# An antibody Fv against a Chitinophagaceae 2Fe-2S protein

The surface this antibody covers is made of loops and short helical stretches, where acidic side chains lie among glycines and a few hydrophobic residues. It belongs to the target, a 2Fe-2S iron-sulfur cluster binding domain-containing protein from Chitinophagaceae. All structures and binding effects here are computed guesses, presumably reasonable but not measured.

Target sequence: MYTIIVSFTDKKSPLQLKRIAAGQTLLEVLLNDDVNIRHDCGGVCHCTTCHIYIEKGGNFLEEPSKRETDFLKKVAQRKPESRLACQCLLLAGKGEITVRLPDGE

Starting Fv: VH: QVQLQESGPGLVAPSQSLSITCTVSGFSLTKLQINWVRQPPGKGLEWLGMIFGNGNTAYNSALKSRLSISKDNSKSQVFLKMNSLHTDDTARYYCARGKISTGMYWGQGTTLTVSS VL: DIVLTQSPASLSASVGETVTITCRASGNVRRRIAWYQQKQGKSPQLLVYYASILADGVPSRFSGSGSGTQYSLKINSLQPDDFGSYYCQHYYDSTWTFGGGTKLEIK

This is the structural model for those sequences.
Amino acid sequence: MYTIIVSFTDKKSPLQLKRIAAGQTLLEVLLNDDVNIRHDCGGVCHCTTCHIYIEKGGNFLEEPSKRETDFLKKVAQRKPESRLACQCLLLAGKGEITVRLPDGE
Amino acid sequence: QVQLQESGPGLVAPSQSLSITCTVSGFSLTKLQINWVRQPPGKGLEWLGMIFGNGNTAYNSALKSRLSISKDNSKSQVFLKMNSLHTDDTARYYCARGKISTGMYWGQGTTLTVSS
Amino acid sequence: DIVLTQSPASLSASVGETVTITCRASGNVRRRIAWYQQKQGKSPQLLVYYASILADGVPSRFSGSGSGTQYSLKINSLQPDDFGSYYCQHYYDSTWTFGGGTKLEIK
């Protein structure tokens, strides 16, 4: 089981999502908790709108594919910790992951 | 609790159009995606397309010119339309709820026969 | 589009036997493979997703494995209720495709 700490660039209060099971993506975790995150392609790695920053615990996530990496090059606010939430599959294990959403859009 | 139910015309003549409705309950169409899949008698499964929670669509590339998927979120309904039918379109048509990282949960399907 | 080649197309086995069905993808699908069981006259039912995660309520005698382009479904200690058709499916990109199916029949 994972704990996901969600922070926001637009200074909303952080969320703590507890007892999150492996085998799902961070996009699904966020949508299940009604976090407002764009996903224009529907979560199939054909857009950049589910962009997030992984601030801690990236080792608990499936490594980026070449396709994800190529799409991330299109993100104007890209940082080394940038990921596409739809590609951040939670691997088997437990721990704490800290993610930050960019601005509200 | 979660249910998907397909309804359609049953029998349609060649060259006409198909319209099938998928009525869902137990979840919101704004959050999850709906897939359409068909199965000709005695044959395998063929994915037709999907509609995402935000209303965007994707289609099987071989059938894209004949397909249209739409929905009405307030009525919990998803619509499959297919033009220019021929006898090879005879199949059982399913709607299925998908999640982004998981497979599909299926309705019971409805049979379409294309015959003169 | 990624093509899934499923084998064998049909398989005969006895209750209590162990069987393995394979699914080969024409490109790397990064474990975005689901397996479905379809009993005659019924809708497909999800067995496995992400190559190896069992869907809720699926018995542990089912197991999935694989990575890259090679995937398999294993059924240990076959039960009478396990006979039917099995399909693999990828959901790696926006065009989802199915394998050709495997019909599992009682010997």
């Amino acid at each position: 089981m994972y704990t996901i700490i969600v922070s926001f660039t637009d200074k909303k209060s952080p969320l703590q999502l507890k007892r999150i099971a492996a085998g799902q993506t961070l996009l699904e975790v966020l949508l299940n908790d009604d976090v407002n995150i764009r996903h224009d392609c529907g979560g199939v790695c054909h857009c950049t709108t589910c962009h997030i920053y992984i601030e801690k615990g990236g080792n608990f996530l499936e490594e980026p594919s070449k396709r994800e990496t190529d799409f991330l090059k299109k993100v104007a606010q890209r940082k080394p910790e940038s990921r596409l939430a739809c590609q951040c599959l939670l691997l088997a294990g437990k721990g704490e992951i800290t993610v930050r959403l960019p601005d509200g859009e | 609790q979660v249910q998907l139910q397909e309804s359609g015309p049953g029998l349609v003549a060649p060259s006409q159009s198909l319209s099938i409705t998928c009525t869902v309950s137990g979840f919101s169409l704004t959050k999850l995606q709906i897939n359409w899949v068909r199965q000709p008698p005695g044959k395998g499964l063929e994915w037709l397309g999907m509609i995402f929670g935000n209303g965007n669509t994707a289609y099987n590339s071989a059938l894209k010119s004949r397909l249209s998927i739409s929905k009405d979120n307030s009525k919990s309904q998803v619509f499959l339309k297919m033009n220019s039918l021929h006898t090879d379109d005879t199949a059982r048509y399913y709607c299925a709820r998908g999640k982004i990282s998981t497979g599909m949960y299926w309705g019971q399907g409805t049979t379409l026969t294309v015959s003169s | 589009d990624i093509v899934l080649t499923q084998s064998p197309a049909s398989l005969s086995a006895s209750v209590g036997e162990t069987v393995t069905i394979t699914c080969r993808a024409s490109g790397n699908v990064r474990r975005r493979i689901a397996w479905y069981q379809q009993k005659q006259g019924k809708s497909p039912q999800l067995l496995v997703y992400y190559a190896s995660i069992l869907a809720d309520g699926v018995p542990s005698r089912f197991s999935g494995s694989g990575s890259g382009t090679q995937y398999s479904l294993k059924i240990n200690s076959l039960q009478p209720d396990d006979f039917g058709s099995y399909y693999c499916q990828h959901y790696y990109d926006s065009t989802w495709t199915f394998g050709g199916g495997t019909k599992l029949e009682i010997k």

Numbering runs sequentially along each chain, without an antibody numbering scheme. At the start, heavy-chain Phe52, Asn54 and Asn56 meet the target loop from Asp40 to Gly42, while heavy-chain Ile100 and Ser101 sit against target Glu28. Light-chain Arg30, Arg32 and Tyr50 converge on target Glu62.

Each mutant is built on, and compared with, the baseline, meaning the best design so far.

## The heavy-chain loops and the light-chain rim

Consider heavy-chain F52L+S101R with light-chain Y92E, a combination predicted to worsen binding. In the baseline, heavy-chain Phe52 rests on target Cys41 and Gly42, heavy-chain Ser101 hydrogen-bonds to target Glu28, and light-chain Tyr92 grazes target Arg67. The new charges look complementary, but the mutant cannot be placed reliably, so no new pairing can be claimed.

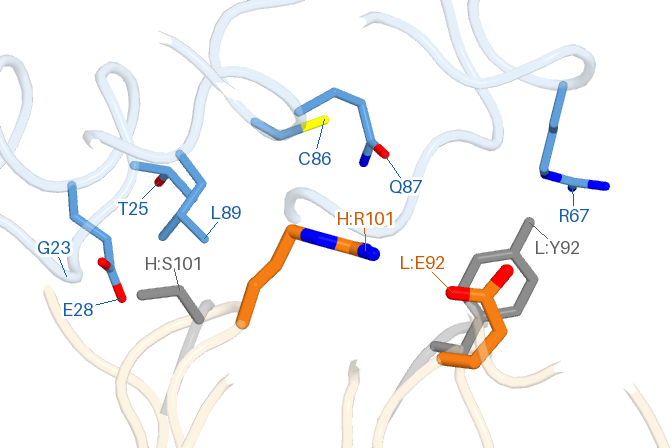
Heavy-chain S101R and light-chain Y92E near target Glu28 and Arg67, with old side chains gray, new ones orange and target residues blue. These views use one predicted model apiece and draw its polar contacts as dashes; the text follows the consensus of the predictions, so the two can differ.

Light-chain Y50W+Y92W renders the Fv far less potent in predicted binding. Tyr50, in CDR-L2, hydrogen-bonds to target Glu62 and leans on target Leu89. Tryptophan is bulkier and lacks the hydroxyl, which may matter, though there is no dependable pose to check.

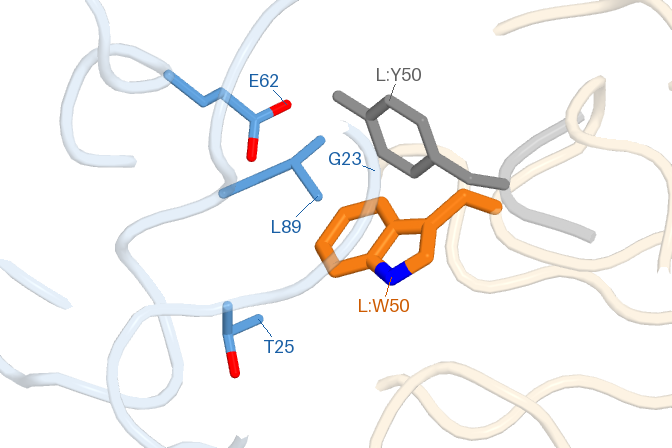
Light-chain Y50W beside target Gly23, Thr25, Glu62 and Leu89.

Light-chain Y49F+I53M+D93S, assessed against the target, shows a large loss in computed affinity. Light-chain Tyr49 and Ile53 only brush target Gly23, as light-chain Asp93 does target Val44 and Arg67. These faint contacts do not explain the loss, and the mutant's placement is uncertain.

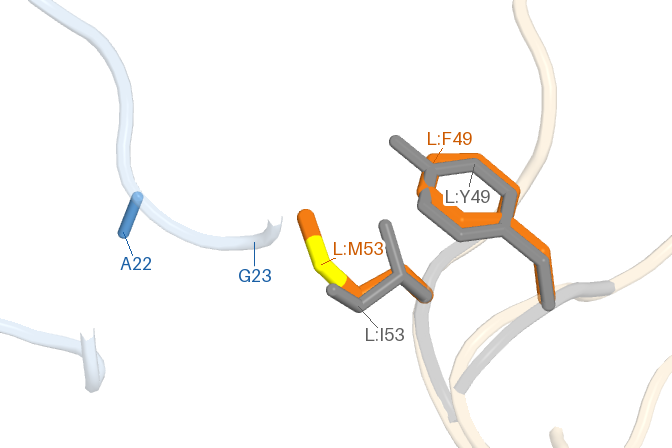
Light-chain Y49F+I53M near target Ala22 and Gly23.

The light-chain Y49H+Y50T+S94L mutant is predicted to bind about as well as the baseline. Its framework His49 still skims target Gly23. Its Thr50 stays against target Leu89 but trades the hydrogen bond with target Glu62 for one to the Gly23 backbone, while its Leu94 settles onto target Val44 and His46. Light-chain Asp93 gains a salt bridge to target Arg67, and heavy-chain Asn54 loses its bond to target Asp40. Gains and losses may cancel, and the starting design remains the baseline.

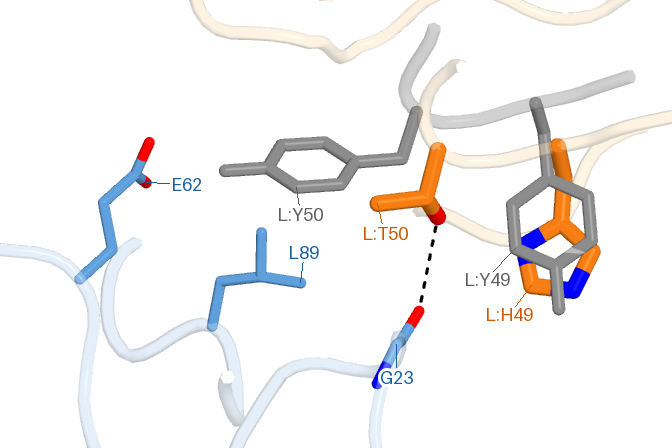
Light-chain Y49H+Y50T with target Gly23, Glu62 and Leu89.

## Around target Glu28 and the glycine loop

Against the target, the heavy-chain I34V+F52L+I100L form is predicted to outperform the baseline. In CDR-H2, Leu52 keeps the contact with target Gly42 but leaves Cys41. In CDR-H3, Leu100 stays on target Gly43 and exchanges packing against target Leu27 and Glu28 for a hydrogen bond from its own backbone to Glu28. Heavy-chain position 34 has no lasting contact before or after. Leucine may fit the exposed glycine backbone more comfortably, though no swap is isolated. All three carry forward.

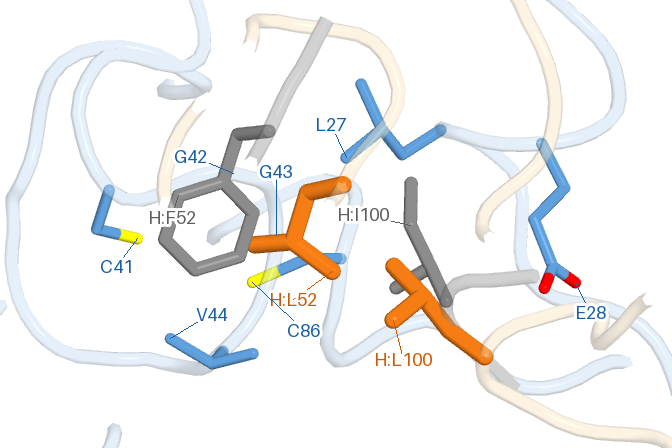
Heavy-chain F52L+I100L among target Leu27, Glu28, Cys41, Gly42 and Gly43.

Swapping in heavy-chain S101Y and light-chain Y50G is expected to leave a weaker binder. Heavy-chain Ser101 now hydrogen-bonds to target Glu28 and the Gly23 backbone, whereas tyrosine reaches target Thr25, Cys86 and Gly43. Light-chain Gly50 has no side chain to hold target Glu62 or Leu89. The pose moves and heavy-chain Leu100 loses its contacts, so the new interactions apparently cannot repay those given up.

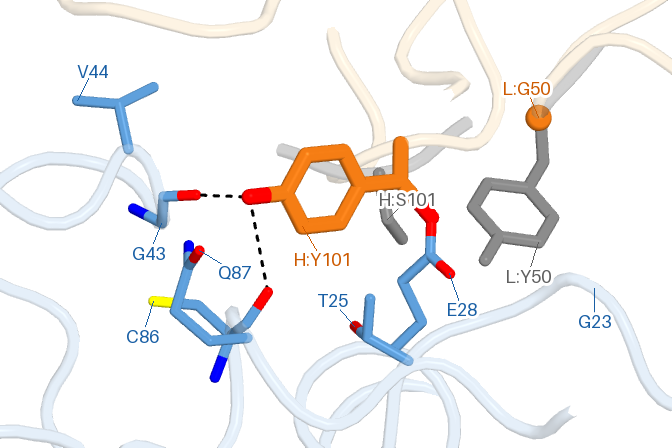
Heavy-chain S101Y and light-chain Y50G near target Gly23, Thr25, Glu28 and Cys86.

## The CDR-L3 edge

Consider light-chain Y91F+Y92R, which tends to worsen modelled binding. Neither position holds the target steadily before or after. Elsewhere, some packing is gained, while heavy-chain Asn54 loses a hydrogen bond to the backbone of target His39. Repulsion between the new arginine and target Arg67 is possible, but the contacts do not settle the cause.

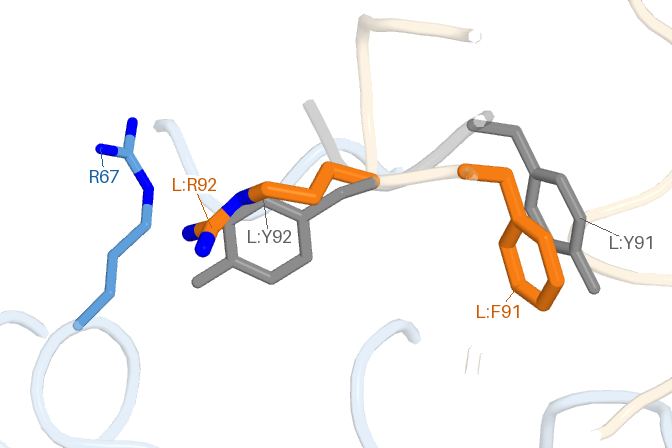
Light-chain Y91F+Y92R near target Arg67.

Heavy-chain L32Y with light-chain S94V renders the Fv a more potent binder in the prediction. In CDR-H1, Tyr32 just reaches target Asn32, where leucine has no stable contact. Light-chain Val94 lies against target Val44, as serine does, but plausibly offers a better hydrophobic match. New hydrogen bonds join heavy-chain Asn56 to the backbone of target Cys41, and light-chain Asp93 to target His46. Both swaps enter the baseline and share the credit.

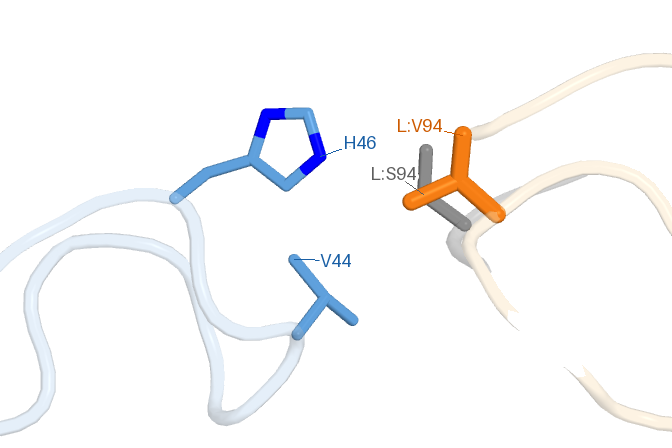
Light-chain S94V beside target Val44 and His46.

## Polar contacts across both chains

Heavy-chain N54D+N56D with light-chain R30Y, assessed against the target, gives a large drop in predicted affinity. The two asparagines bond to the target backbone from His39 to Cys41, and light-chain Arg30 forms a salt bridge with target Glu62. No reliable pose emerges. A likely reason is that aspartate side chains cannot donate those hydrogen bonds and bring negative charge near target Asp40, while tyrosine cannot replace the salt bridge.

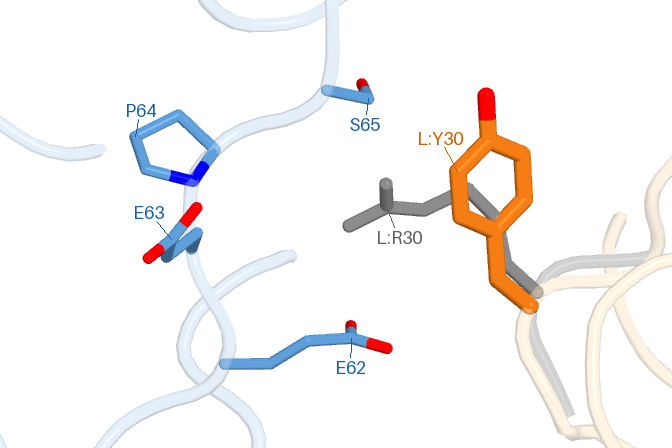
Light-chain R30Y beside target Glu62, Glu63, Pro64 and Ser65.

The mutant combining heavy-chain S101R with light-chain R32S+Y49K is predicted to bind far worse. It replaces the serine bonded to target Gly23 and Glu28, the other arginine paired with target Glu62, and a tyrosine now resting on target Gly23. Its own contacts cannot be trusted, so any of these changes could be responsible.

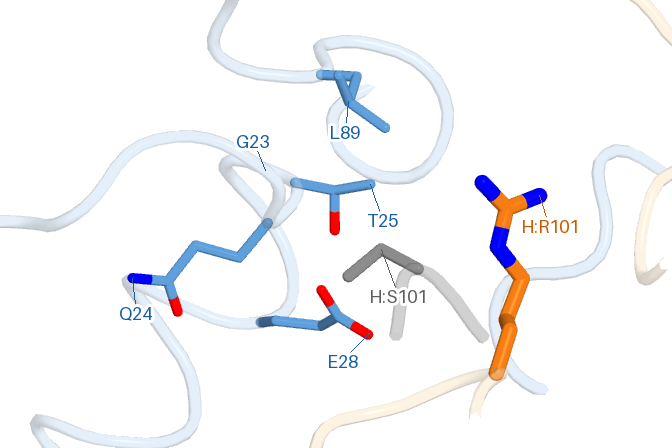
Heavy-chain S101R near target Gly23, Gln24, Thr25 and Glu28.

Against the target, the heavy-chain L52I+L100I+S101R form is computed to perform below the baseline. Its Ile52 adds contact with target Asp40, but its Ile100 lies against target Glu28 without the backbone hydrogen bond. Its Arg101 touches target Gln24 and Glu28, losing serine's hydrogen bonds and forming no salt bridge. Heavy-chain Asn54 and Asn56 also lose bonds. This suggests that nearby opposite charges are no substitute for well-aligned hydrogen bonds.

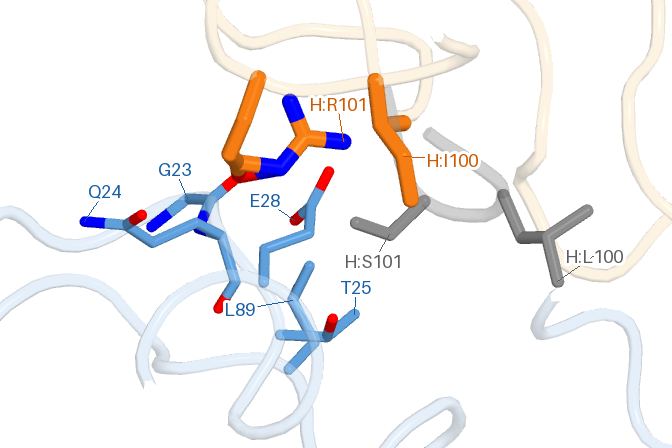
Heavy-chain L100I+S101R with target Gly23, Gln24 and Glu28.

Swapping in heavy-chain N54D and light-chain D93Q leaves a much weaker predicted binder, with no clear pose. In the baseline, heavy-chain Asn54 bonds to the backbone of target His39 and Asp40, and light-chain Asp93 to target His46. Aspartate may again be unwelcome beside target Asp40, although removing the light-chain carboxylate could matter as much.

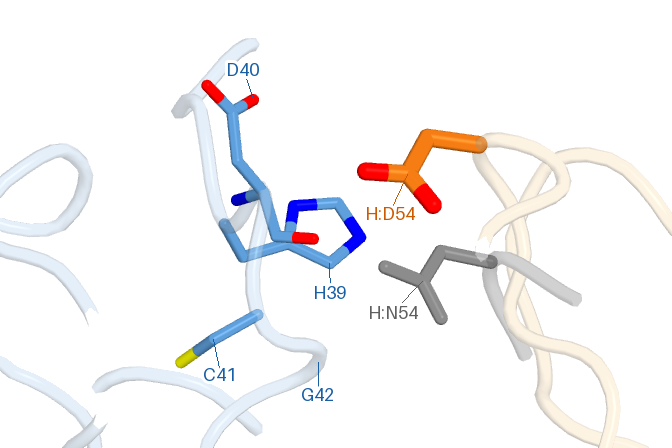
Heavy-chain N54D beside target His39, Asp40, Cys41 and Gly42.

## Around target Gly23, Gly42 and His46

Consider light-chain I53S+Y91F, which is predicted to improve binding. Light-chain Ser53 hydrogen-bonds to the backbone of target Gly23, which isoleucine only skims, and light-chain Phe91 comes just within reach of target Val44. The Fv repositions, bringing heavy-chain Lys99 and Leu100 onto target Leu31, while heavy-chain Asn54, Asn56 and Leu100 give up hydrogen bonds. A small hydroxyl plausibly suits exposed backbone, but neither swap is tested alone. Both carry forward.

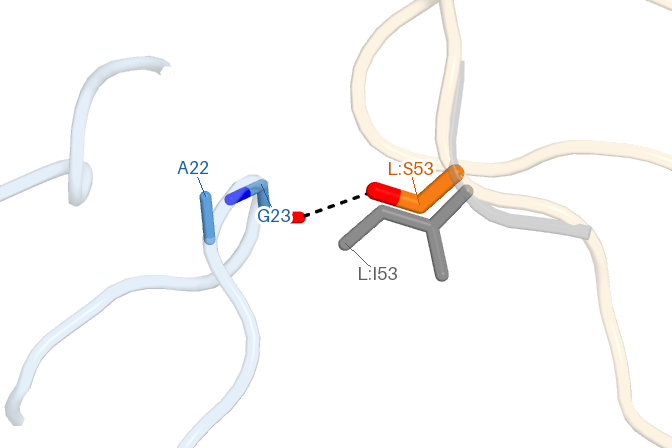
Light-chain I53S next to target Ala22 and Gly23.

Heavy-chain L52Y+T102S renders the Fv far less potent in modelled binding. The new tyrosine covers target Cys41 and Gly42 and bonds to the Cys41 backbone, but heavy-chain Asn56 loses its bond to target Asp40. Heavy-chain Ser102 loses threonine's packing against target Glu28. The larger ring may disturb its neighbor, and threonine's methyl group may be missed.

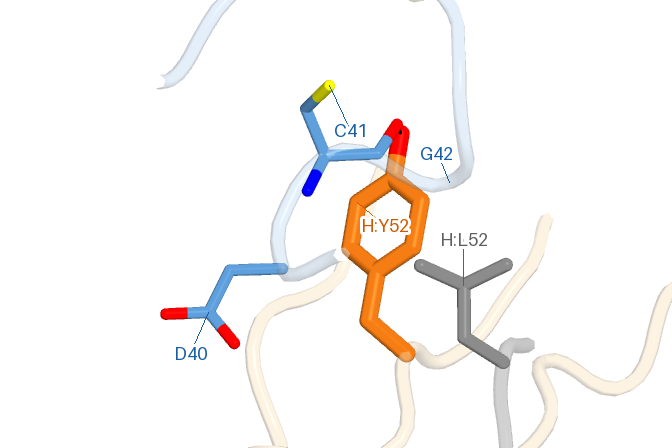
Heavy-chain L52Y with target Asp40, Cys41 and Gly42.

Light-chain R32Q+Y92S+D93L, assessed against the target, shows a steep fall in computed affinity. In this baseline, light-chain Arg32 holds target Glu62 and the Cys86 backbone, light-chain Tyr92 lies against target Arg67, and light-chain Asp93 engages target His46 and Arg67. The mutant has no trustworthy pose, but removing both charges and an aromatic surface probably dismantles this network.

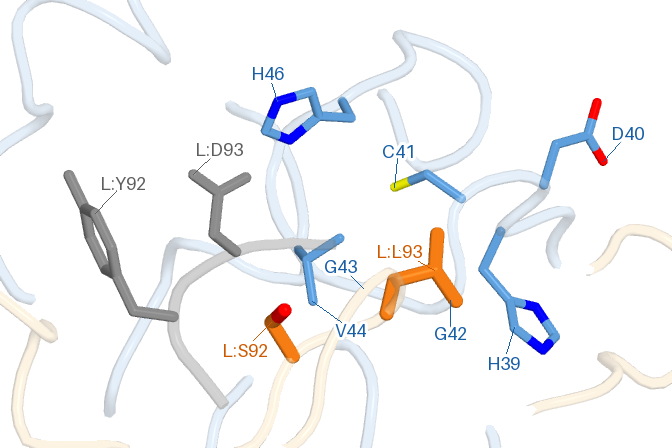
Light-chain Y92S+D93L near target Gly42, Gly43, Val44 and His46.

The mutant pairing heavy-chain T102S with light-chain F91V is expected to bind far worse. The serine leaves target Glu28 and only grazes Gly23, while the valine loses the ring's faint touch on target Val44. Heavy-chain Lys99 releases target Leu31, and heavy-chain Leu100 releases target Gly42. The larger side chains may therefore help position CDR-H3.

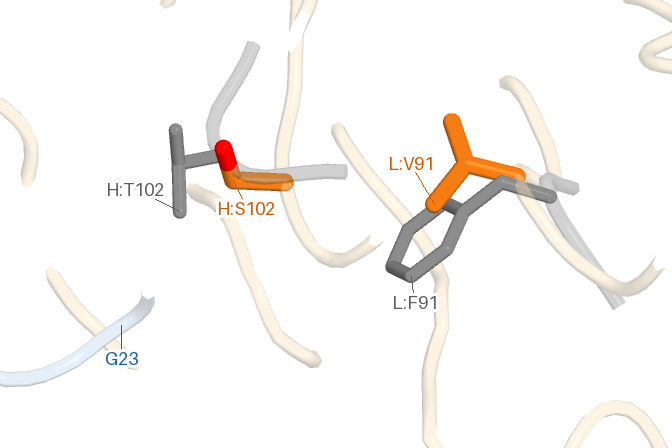
Heavy-chain T102S and light-chain F91V with target Gly23.

Against the target, the form with heavy-chain L52D and light-chain D93T is predicted to fall far below the baseline. Heavy-chain Asp52 gives up packing on target Gly42 and sits near the like charge of target Asp40. Light-chain Thr93 loses the links to target His46 and Arg67. Heavy-chain Asn56 and Lys99 also lose their hold, suggesting that the disruption spreads.

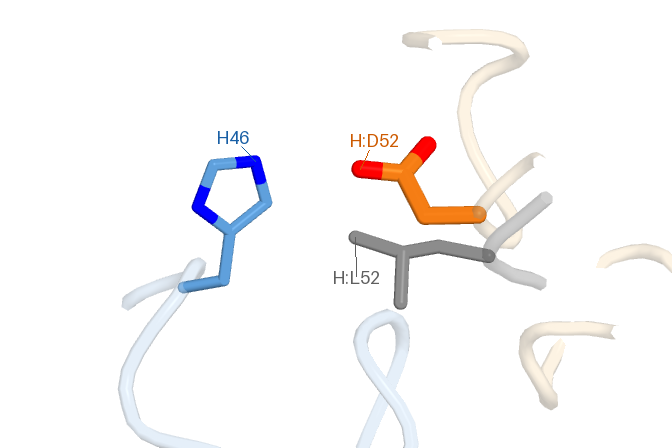
Heavy-chain L52D, with target His46 drawn.

## The whole interface

The best design carries heavy-chain L32Y+I34V+F52L+I100L and light-chain I53S+Y91F+S94V. It is predicted to bind far better than the start, with moderate confidence in its modelled interface.

Final Fv: VH: QVQLQESGPGLVAPSQSLSITCTVSGFSLTKYQVNWVRQPPGKGLEWLGMILGNGNTAYNSALKSRLSISKDNSKSQVFLKMNSLHTDDTARYYCARGKLSTGMYWGQGTTLTVSS VL: DIVLTQSPASLSASVGETVTITCRASGNVRRRIAWYQQKQGKSPQLLVYYASSLADGVPSRFSGSGSGTQYSLKINSLQPDDFGSYYCQHFYDVTWTFGGGTKLEIK

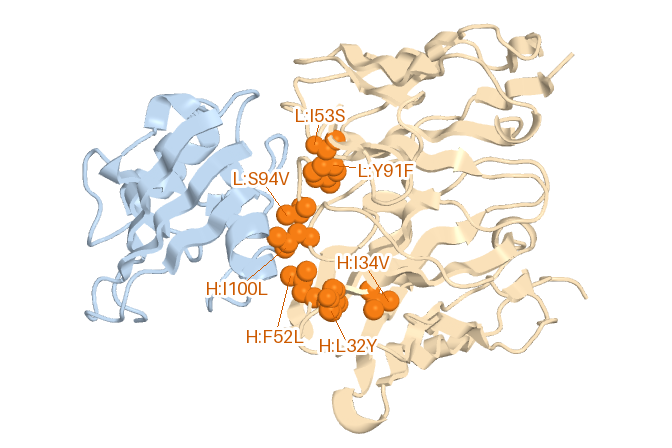
The final complex, with the target pale blue, the binder pale orange and side chains that differ from the start as orange spheres.

On the heavy chain, the predictions favor leucines at 52 and 100 against the target's glycine loop and neighboring helix, with a neutral hydrogen-bond donor, Asn56, facing the backbone of target Asp40. Heavy-chain Lys99 and Thr102 complete the contact with target Leu31 and Glu28.

On the light chain, they favor positive Arg30 and Arg32 around target Glu62, and aromatic Tyr92 with negative Asp93 at target Arg67. Small, polar Ser53 suits the backbone of target Gly23, and hydrophobic Val94 meets target His46. Light-chain Tyr50 ends up spanning target Gly23, Glu28 and Leu89, although threonine is tolerated there in one earlier combination.

The predictions disfavor combinations that put aspartate into CDR-H2, remove the light-chain salt bridges, shrink heavy-chain Thr102, or enlarge heavy-chain Ser101 to arginine or tyrosine. Because every mutant combines swaps, each of these preferences is an inference from groups of changes.